# Mutating an antibody Fv against a Paenibacillus UPF0102 protein

The target, UPF0102 protein FPZ44_13585: MTERKPSSTRGVQRNRREMGKQAEQQAEQYITRIGWTIVARNWRCRQGELDLIARDGEWWVFIEVRSRTEGGSFGTAREAIDIRKQQQVRVIVEQYIHRYRLYEAKIRCDAIIITYPRQGDASSELEHIAHAF

The starting Fv: VH: QVQLVQSGAEVKKPGASVKVSCKASGYTLTNYFMNWMRQAPGQGLEWMGWIVSFENRTTYADKFQGRVTFTLDTSISTAYMELSRLRSDDTAVYYCARDTYHNKNNVFIIDIWGQGTLVTVSS VL: DVVMTQSPLSLPVTLGQPASISCRSSQSALYSDGKNYLHWYLQKPGQSPQLLIYLASNRFSGVPDRFSGSGSGTDFTLKISRVEAEDVGVYYCMQELGPYATFGQGTKLEIK

Modelled complex:
């Protein structure tokens, strides 16, 4: 099945799939710039997927990337993190630890929230939340 | 209007320290990388490193590791670069420059530079 | 350590003629996402540097179309199709590699 390339329309809301992919690209570039080593992207197991896995020195950092559109929202970036999703991510992290035998490793779970302006392809805002879940 | 305005020129003696400020207006200093570069008289640009507000994380070029410190004071939208144990070859114009994410091509780029701060190190 | 080598270092050009500047990196600028993290800057006399080209070939906003960038991996070229008086200054390539950035030595463009 061929996926049609999206039309280049300015000022139109991005579809959720494109926004998620763009946010992950931004998060990866951010992580690389702060000197972390990317270990895996979109790591999958039966229980689901981890967005990004990185090393910060001895730490293994499991990173959930979320995207949102600016405006109308009253919530904080932390309020965007669904408790049910947090539990799902921790199950997947446990699968990763088991598969790569990281039982003695320092483990951390972070969130990166990307907020896009309502219109335009200008700068998005990034918030990095350490120990988010 | 996004602007970066740096502190004025300084004259220092060898062995001293200098702290250059870079005040941002027209955007929030958090969530953006601030770069520092320098340019000795008649010489090319030299990247010194960057800082981001998350845990005040910094990356310094190897040449400056151990002598340079970047800080951010987000409450007054100001970045600082401090260079210690100054030598005559540290005489240069020092620039701050904002890095922002350009959504069109999904990349961080340096889009705004400060006006530069001349630091002269002489006996 | 990344070493960026520009050629030529001095480039006198007759007004209205083309100019070409080479930049070679000791390490590939091509990342796993298929992008070349190589940028070009111009520093006009007495001014702070300004961005011209990003990701090897994309013109920044407001940059005239007589400027173009090309190349991939370790070899990159900046071209000016017809040099104008306002193009005088020093041109730098800059590579991002992981958490580090490195500038080339600069190419000084002058009208002869």
């Amino acid at each position: 099945m061929t996926e049609r390339k999206p039309s280049s329309t300015r000022g139109v809301q991005r579809n959720r799939r494109e926004m998620g992919k763009q946010a992950e690209q931004q998060a990866e570039q951010y992580i690389t710039r702060i000197g972390w080593t990317i270990v895996a992207r979109n790591w999958r197991c039966r229980q689901g997927e981890l967005d990004l896995i990185a090393r910060d020195g001895e730490w293994w950092v499991f990173i959930e990337v979320r995207s949102r559109t600016e405006g109308g929202s009253f919530g904080t970036a932390r309020e965007a993190i669904d408790i049910r999703k947090q539990q799902q991510v921790r199950v997947i992290v446990e699968q990763y630890i088991h598969r790569y035998r990281l039982y003695e490793a320092k483990i951390r779970c972070d969130a990166i929230i990307i907020t896009y302006p309502r219109q335009g392809d200008a700068s998005s805002e990034l918030e990095h939340i350490a120990h988010a879940f | 209007q996004v602007q970066l305005v740096q502190s004025g020129a300084e004259v220092k003696k060898p062995g001293a320290s200098v702290k250059v400020s870079c005040k941002a207006s027209g955007y929030t200093l958090t969530n953006y990388f601030m770069n520092w570069m320098r340019q000795a008289p008649g010489q090319g640009l030299e990247w010194m490193g960057w800082i981001v507000s998350f845990e005040n994380r910094t990356t310094y070029a190897d040449k400056f590791q151990g002598r340079v410190t970047f800080t951010l004071d987000t409450s007054i939208s100001t970045a600082y670069m401090e260079l210690s144990r100054l030598r005559s070859d540290d005489t240069a114009v020092y620039y701050c420059a904002r890095d922002t994410y350009h959504n069109k091509n999904n990349v961080f780029i340096i889009d705004i530079w400060g006006q530069g701060t001349l630091v002269t190190v002489s006996s | 350590d990344v070493v960026m080598t520009q050629s030529p270092l001095s480039l006198p050009v007759t007004l209205g003629q083309p100019a070409s500047i080479s930049c070679r990196s000791s390490q590939s600028a091509l990342y796993s996402d298929g992008k070349n993290y190589l940028h070009w800057y111009l520093q006009k006399p007495g001014q702070s540097p300004q961005l011209l080209i990003y990701l090897a070939s994309n013109r920044f906003s407001g940059v005239p179309d007589r400027f173009s960038g090309s190349g991939s991996g370790t070899d990159f070229t900046l071209k000016i199709s017809r040099v104008e008086a306002e193009d005088v200054g020093v041109y730098y390539c800059m590579q991002e590699l992981g958490p580090y950035a490195t500038f080339g030595q600069g190419t000084k463009l002058e009208i002869k």

The site comprised the target's helical face from Q22 to I34, the adjoining G35, W36 and R41, and strands and loops around Y116 and A122–A130. Numbering is sequential along each chain, and residues without a heavy-chain or light-chain label are the target's. All structures were predicted, and binding outcomes were computed from their interfaces, not measured.

## Design 1: heavy-chain E55R/T100S

Heavy-chain E55 grazed R108 and A130, while heavy-chain T100 hydrogen-bonded to S123. With arginine and serine there, the design was predicted to bind worse than its parent, the starting Fv. Arginine bonded to H131 but brought positive charge near R108, and serine lost the S123 bond. Either cost could have outweighed the gain.

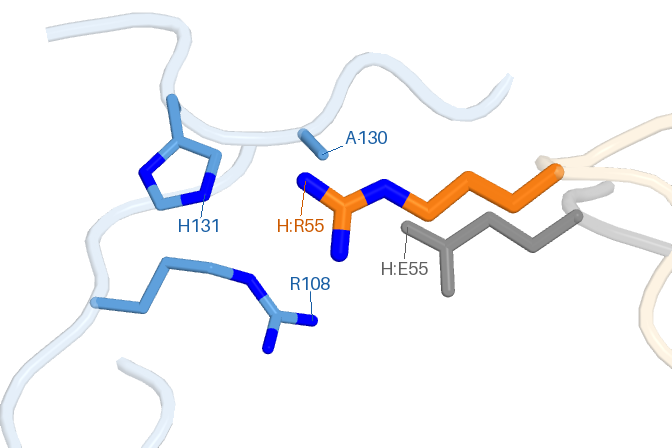
Heavy-chain E55R near R108, A130 and H131, with the old side chain gray, the new one orange and target residues blue. Throughout, dashed lines are the polar contacts of just the one model drawn; only those that persist from model to model count as bonds in the text.

## Design 2: heavy-chain N103L/F108V, light-chain Y31W

Heavy-chain N103 hydrogen-bonded to Q22, A122 and S124, heavy-chain F108 lay against Q29, Y30 and R33, and light-chain Y31 bonded to E28 and R41. The calculation disfavored their replacement. Leucine touched Y116 and tryptophan T32, but neither kept those bonds, and valine retained only a backbone bond to Q29. Lost polar contacts and thinner packing probably both contributed.

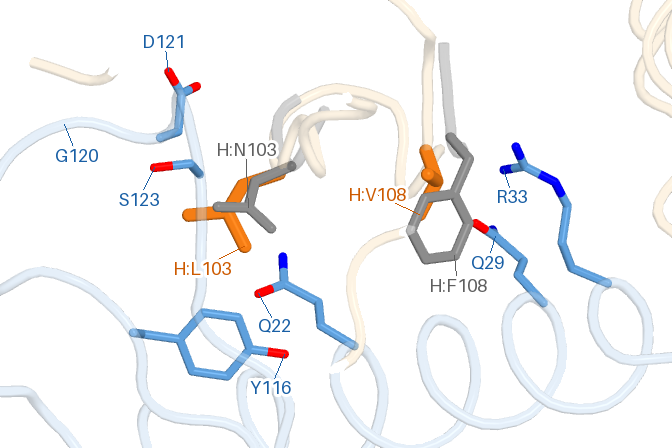
Heavy-chain N103L/F108V with target Q22, Q29, R33 and Y116.

## Design 3: heavy-chain F54N/N106T

Heavy-chain F54 rested on H128 and A130, and heavy-chain N106 bonded to Q22 and Q29. The mutant was predicted to bind better and became the parent. Asparagine only brushed Y30 and H128, and threonine kept just the backbone bond to Q29. Heavy-chain R57 gained packing against I34 but lost its salt bridge to D56. These contacts did not readily explain the improvement.

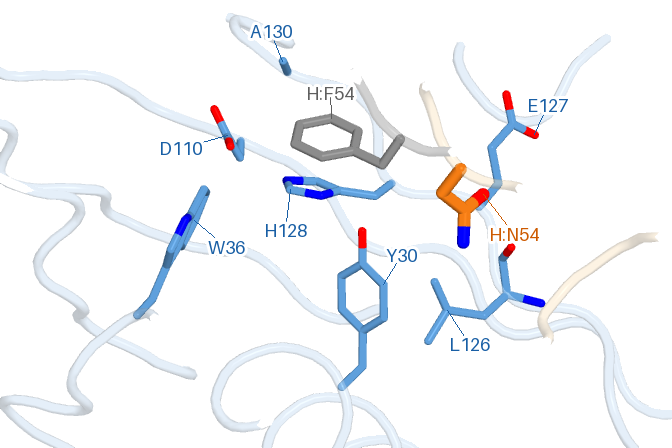
Heavy-chain F54N with target Y30, H128 and A130.

## Design 4: heavy-chain F33Y/W50Y, light-chain P99W

Heavy-chain F33 sat against Y30, R33 and I34, heavy-chain W50 against I34, and light-chain P99 against G35. The combination was computed to be strongly unfavorable, and the Fv could not be placed reliably. An added hydroxyl or a bulky indole may have crowded the helix end.

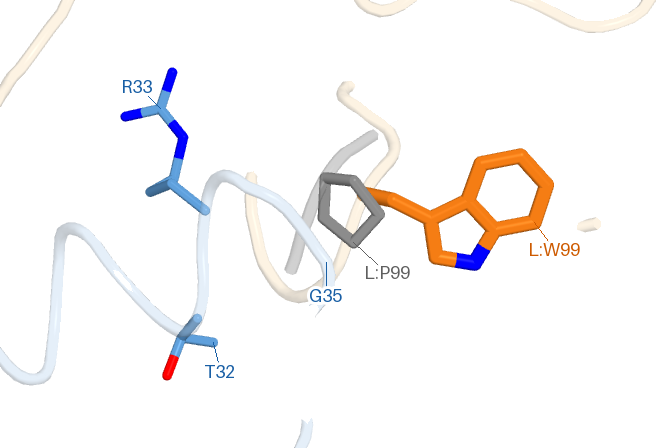
Light-chain P99W overlaid on the parent's pose, with target T32, R33 and G35.

## Design 5: heavy-chain N54L/N103D/V107I

Heavy-chain N54 skimmed Y30 and H128, heavy-chain V107 skimmed Q29, and heavy-chain N103 engaged Q22, Y116, A122 and S124. Predicted binding was far worse, with no dependable pose. Charging an amide site beside the A122 backbone may have been costly, although the other mutations could have contributed.

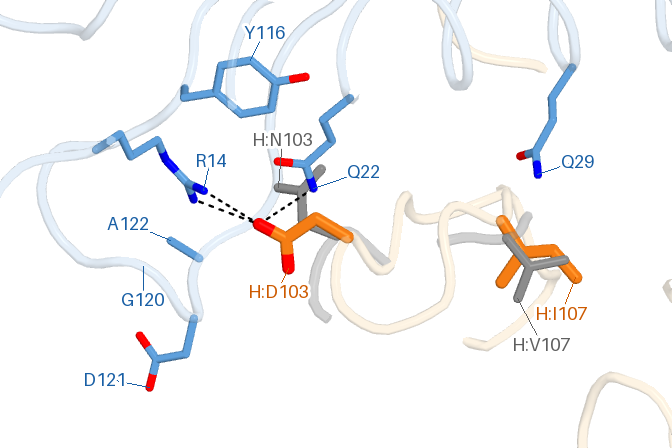
Heavy-chain N103D/V107I with target Q22, Q29, Y116 and A122.

## Design 6: heavy-chain R57Y, light-chain Y31R/P99V

Heavy-chain R57 touched I34 near R108, light-chain Y31 bonded to E28, T32 and R41, and light-chain P99 covered G35. The calculation strongly disfavored this set. The new tyrosine contacted I34, W36 and H128 and bonded to R108, but arginine found no steady partner and valine made only glancing contact. The light-chain losses likely dominated, perhaps aggravated by repulsion from R41.

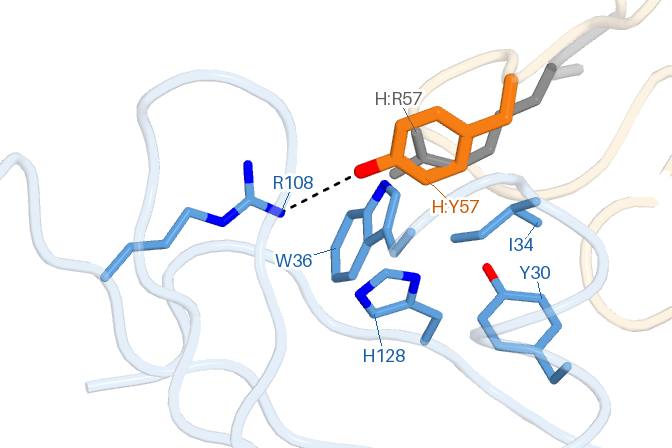
Heavy-chain R57Y with target I34, W36, R108 and H128.

## Design 7: heavy-chain F33E/Y101Q

Both rings lay on the helix, heavy-chain F33 at Y30, R33 and I34, and heavy-chain Y101 at Q26 and Q29. Their polar replacements were predicted to bind far worse, leaving the pose uncertain. Any attraction between glutamate and R33 apparently could not repay the lost nonpolar packing.

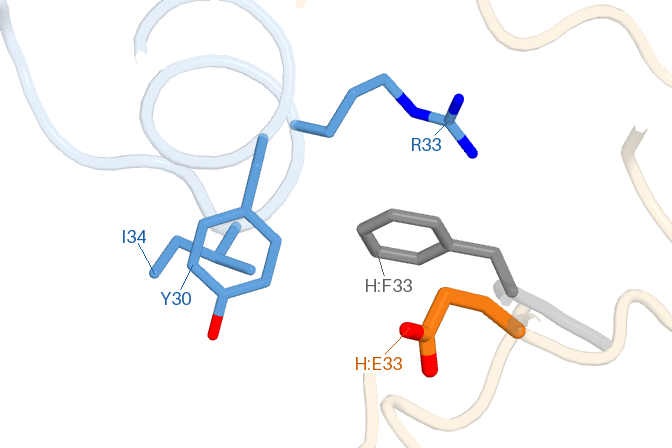
Heavy-chain F33E overlaid on the parent's pose, with target Y30, R33 and I34.

## Design 8: heavy-chain W50Y/T106H

Heavy-chain W50 contacted I34, and the backbone of heavy-chain T106 bonded to Q29. This pair was computed to be highly unfavorable, and no trustworthy complex emerged. Heavy-chain W50Y had also appeared in design 4, suggesting that the indole mattered, but neither design isolated it.

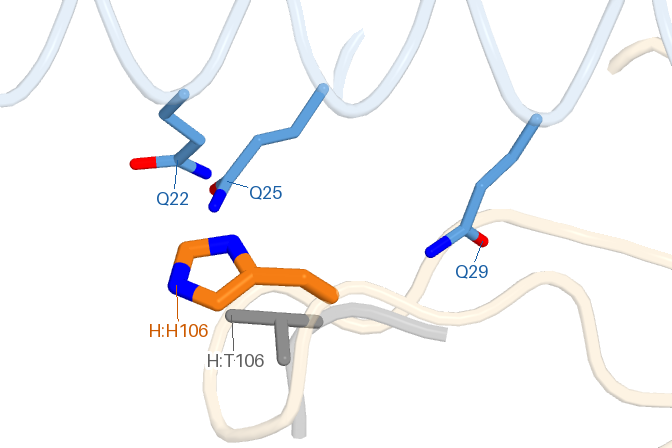
Heavy-chain T106H with target Q22, Q25 and Q29.

## Design 9: heavy-chain F33L/D99L

Both positions converged on R33, heavy-chain F33 through packing and heavy-chain D99 through a salt bridge. The two leucines were heavily disfavored by the calculation, which left the binding mode unresolved. Removing the carboxylate plausibly deprived the target's arginine of a needed countercharge.

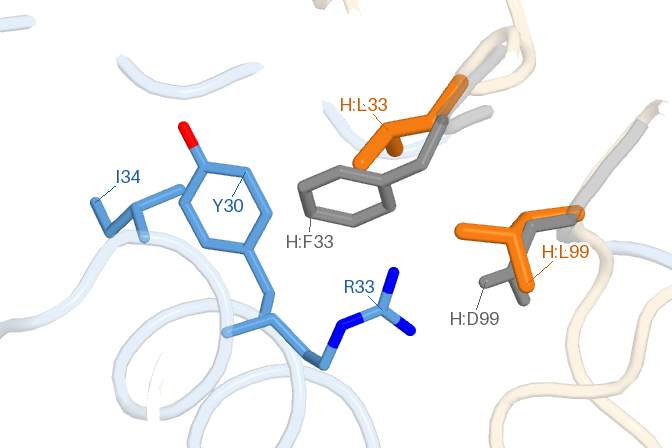
Heavy-chain F33L/D99L overlaid on the parent's pose, with target Y30, R33 and I34.

## Design 10: heavy-chain E55L, light-chain P99A/A101S

Heavy-chain E55 scarcely reached H128 and A130, light-chain P99 lay on G35, and light-chain A101 had no steady contact. The calculation favored these mutations, and all were carried into the new parent. Leucine packed against H128 and A130, alanine brushed T32 through G35, and serine remained unengaged. Better nonpolar coverage may have helped, though leucine's share was not isolated. Light-chain Y31 lost its R41 bond.

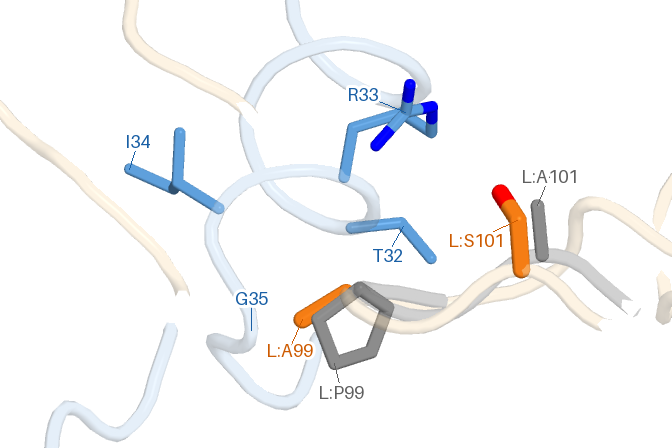
Light-chain P99A/A101S with target T32, R33, I34 and G35.

## Design 11: heavy-chain F33I/L55F, light-chain S32G

Heavy-chain F33 met Y30, R33 and I34, heavy-chain L55 covered H128 and A130, and light-chain S32 bonded to R41. The design was predicted to bind much worse and lacked a reliable pose. Glycine removed a hydrogen-bonding hydroxyl, and phenylalanine may have been too large for the leucine's site.

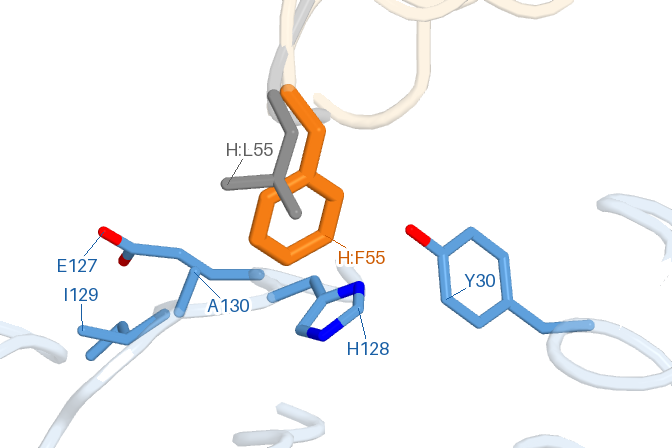
Heavy-chain L55F overlaid on the parent's pose, with target Y30, H128 and A130.

## Design 12: heavy-chain N31R/V52D

Heavy-chain N31 leaned on E125 and L126, whereas heavy-chain V52 made no steady contact. The change was computed to be very unfavorable. Yet arginine formed a salt bridge with E125, and aspartate bonded to Y30. The new contacts did not explain the result, although partly burying a carboxylate might have been costly.

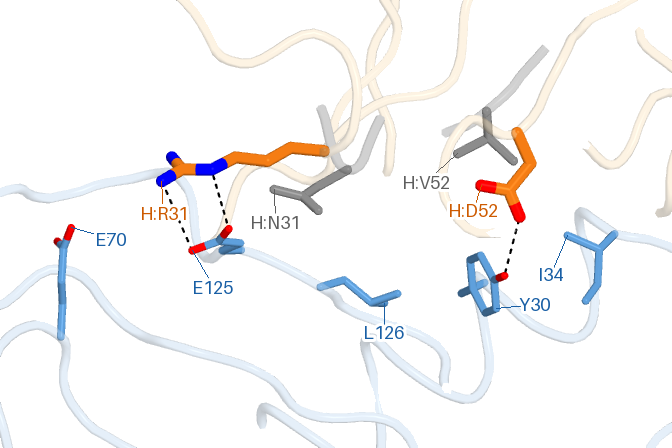
Heavy-chain N31R/V52D with target Y30, E125 and L126.

## Design 13: heavy-chain F33I/F108I

Heavy-chain F33 spanned Y30, R33 and I34, and heavy-chain F108 spanned Q26, Q29 and Y30. Predicted binding was essentially unchanged, so the parent stayed. The first isoleucine retained R33, and the second Q29 and Y30. New hydrogen bonds, from heavy-chain N31 to the H128 backbone and heavy-chain N35 to R33, may have compensated. This tolerance suggested that design 11 had suffered from its other mutations or their combination.

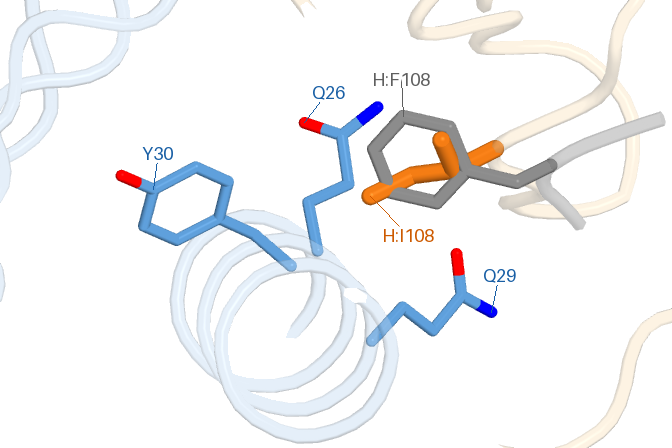
Heavy-chain F108I with target Q26, Q29 and Y30.

## Design 14: heavy-chain N31V, light-chain A99H

Heavy-chain N31 contacted E125 and L126, and light-chain A99 grazed the helix end. The calculation sharply disfavored the pair. Valine met Y30 and L126, histidine met G35, and light-chain E96 lost its packing against R33. Design 12 had shared that loss, hinting that the arginine's surroundings were sensitive.

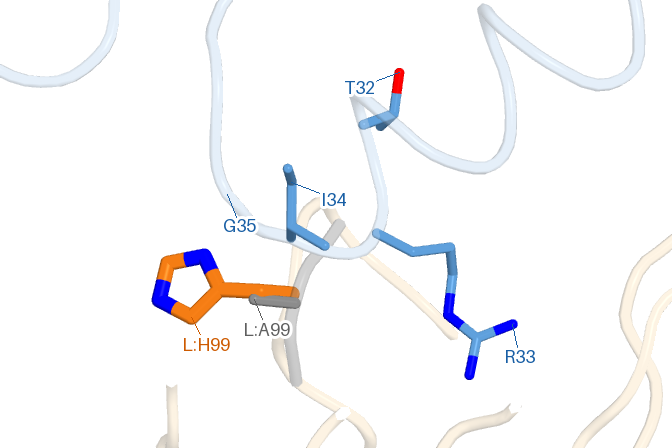
Light-chain A99H with target T32, R33, I34 and G35.

## Design 15: heavy-chain N31K, light-chain Y37E/A99V

Heavy-chain N31 adjoined E125 and L126, light-chain Y37 packed and hydrogen-bonded with Q29, and light-chain A99 skimmed T32 through G35. This design was predicted to bind far worse, with no credible placement. Losing tyrosine's hold on Q29 was one possible cause.

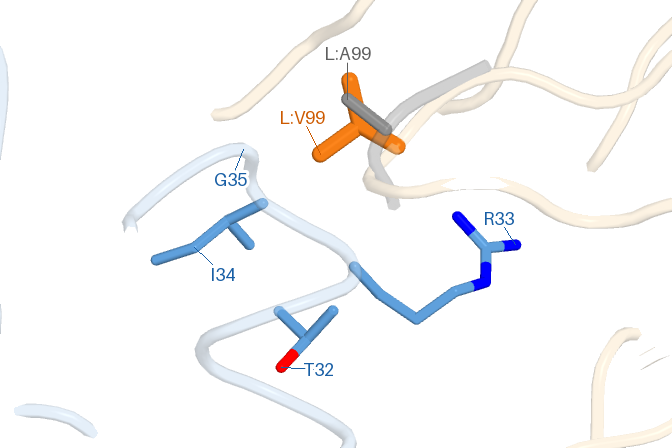
Light-chain A99V overlaid on the parent's pose, with target T32, R33, I34 and G35.

## The final design and what the target wanted

Design 10 was best overall, carrying heavy-chain F54N/E55L/N106T and light-chain P99A/A101S. It was predicted to bind far better than the start, with moderate confidence in the modelled interface.

Its sequence: VH: QVQLVQSGAEVKKPGASVKVSCKASGYTLTNYFMNWMRQAPGQGLEWMGWIVSNLNRTTYADKFQGRVTFTLDTSISTAYMELSRLRSDDTAVYYCARDTYHNKNTVFIIDIWGQGTLVTVSS VL: DVVMTQSPLSLPVTLGQPASISCRSSQSALYSDGKNYLHWYLQKPGQSPQLLIYLASNRFSGVPDRFSGSGSGTDFTLKISRVEAEDVGVYYCMQELGAYSTFGQGTKLEIK

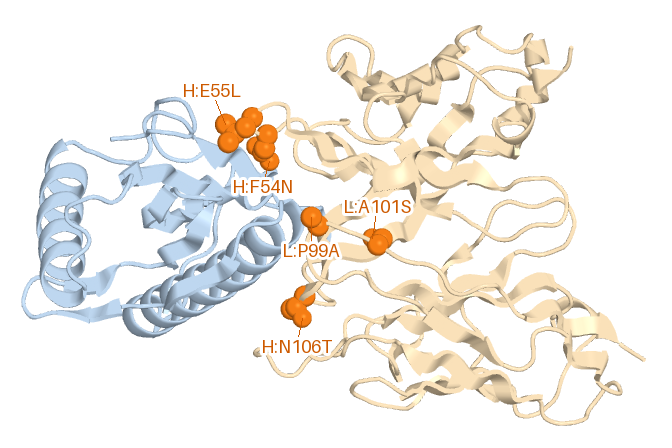
The final complex, with the target pale blue, the binder pale orange and side chains differing from the start as orange spheres.

The predictions favored nonpolar cover over the helix from heavy-chain F33, W50, Y101 and F108, with isoleucines tolerated together in place of the two phenylalanines. The favored designs kept acidic partners for R33 in heavy-chain D99 and light-chain E96. They also kept neutral hydrogen-bonding side chains: heavy-chain N103 for A122 and S124, and light-chain Y31, S32 and Y37 for the target's E28, R41 and Q29, respectively.

Near H128, the preferred pairing was nonpolar heavy-chain L55 with polar heavy-chain N54, which in the final model bonded to the L126 and H128 backbones. Alanine appeared to suit light-chain position 99.

The predictions disfavored designs with greater bulk there, positive charge near R108 or R41, new carboxylates against the helix, or replacements of heavy-chain N31, W50, D99 or N103. Because mutations always came in groups, these preferences for individual positions remained inferences.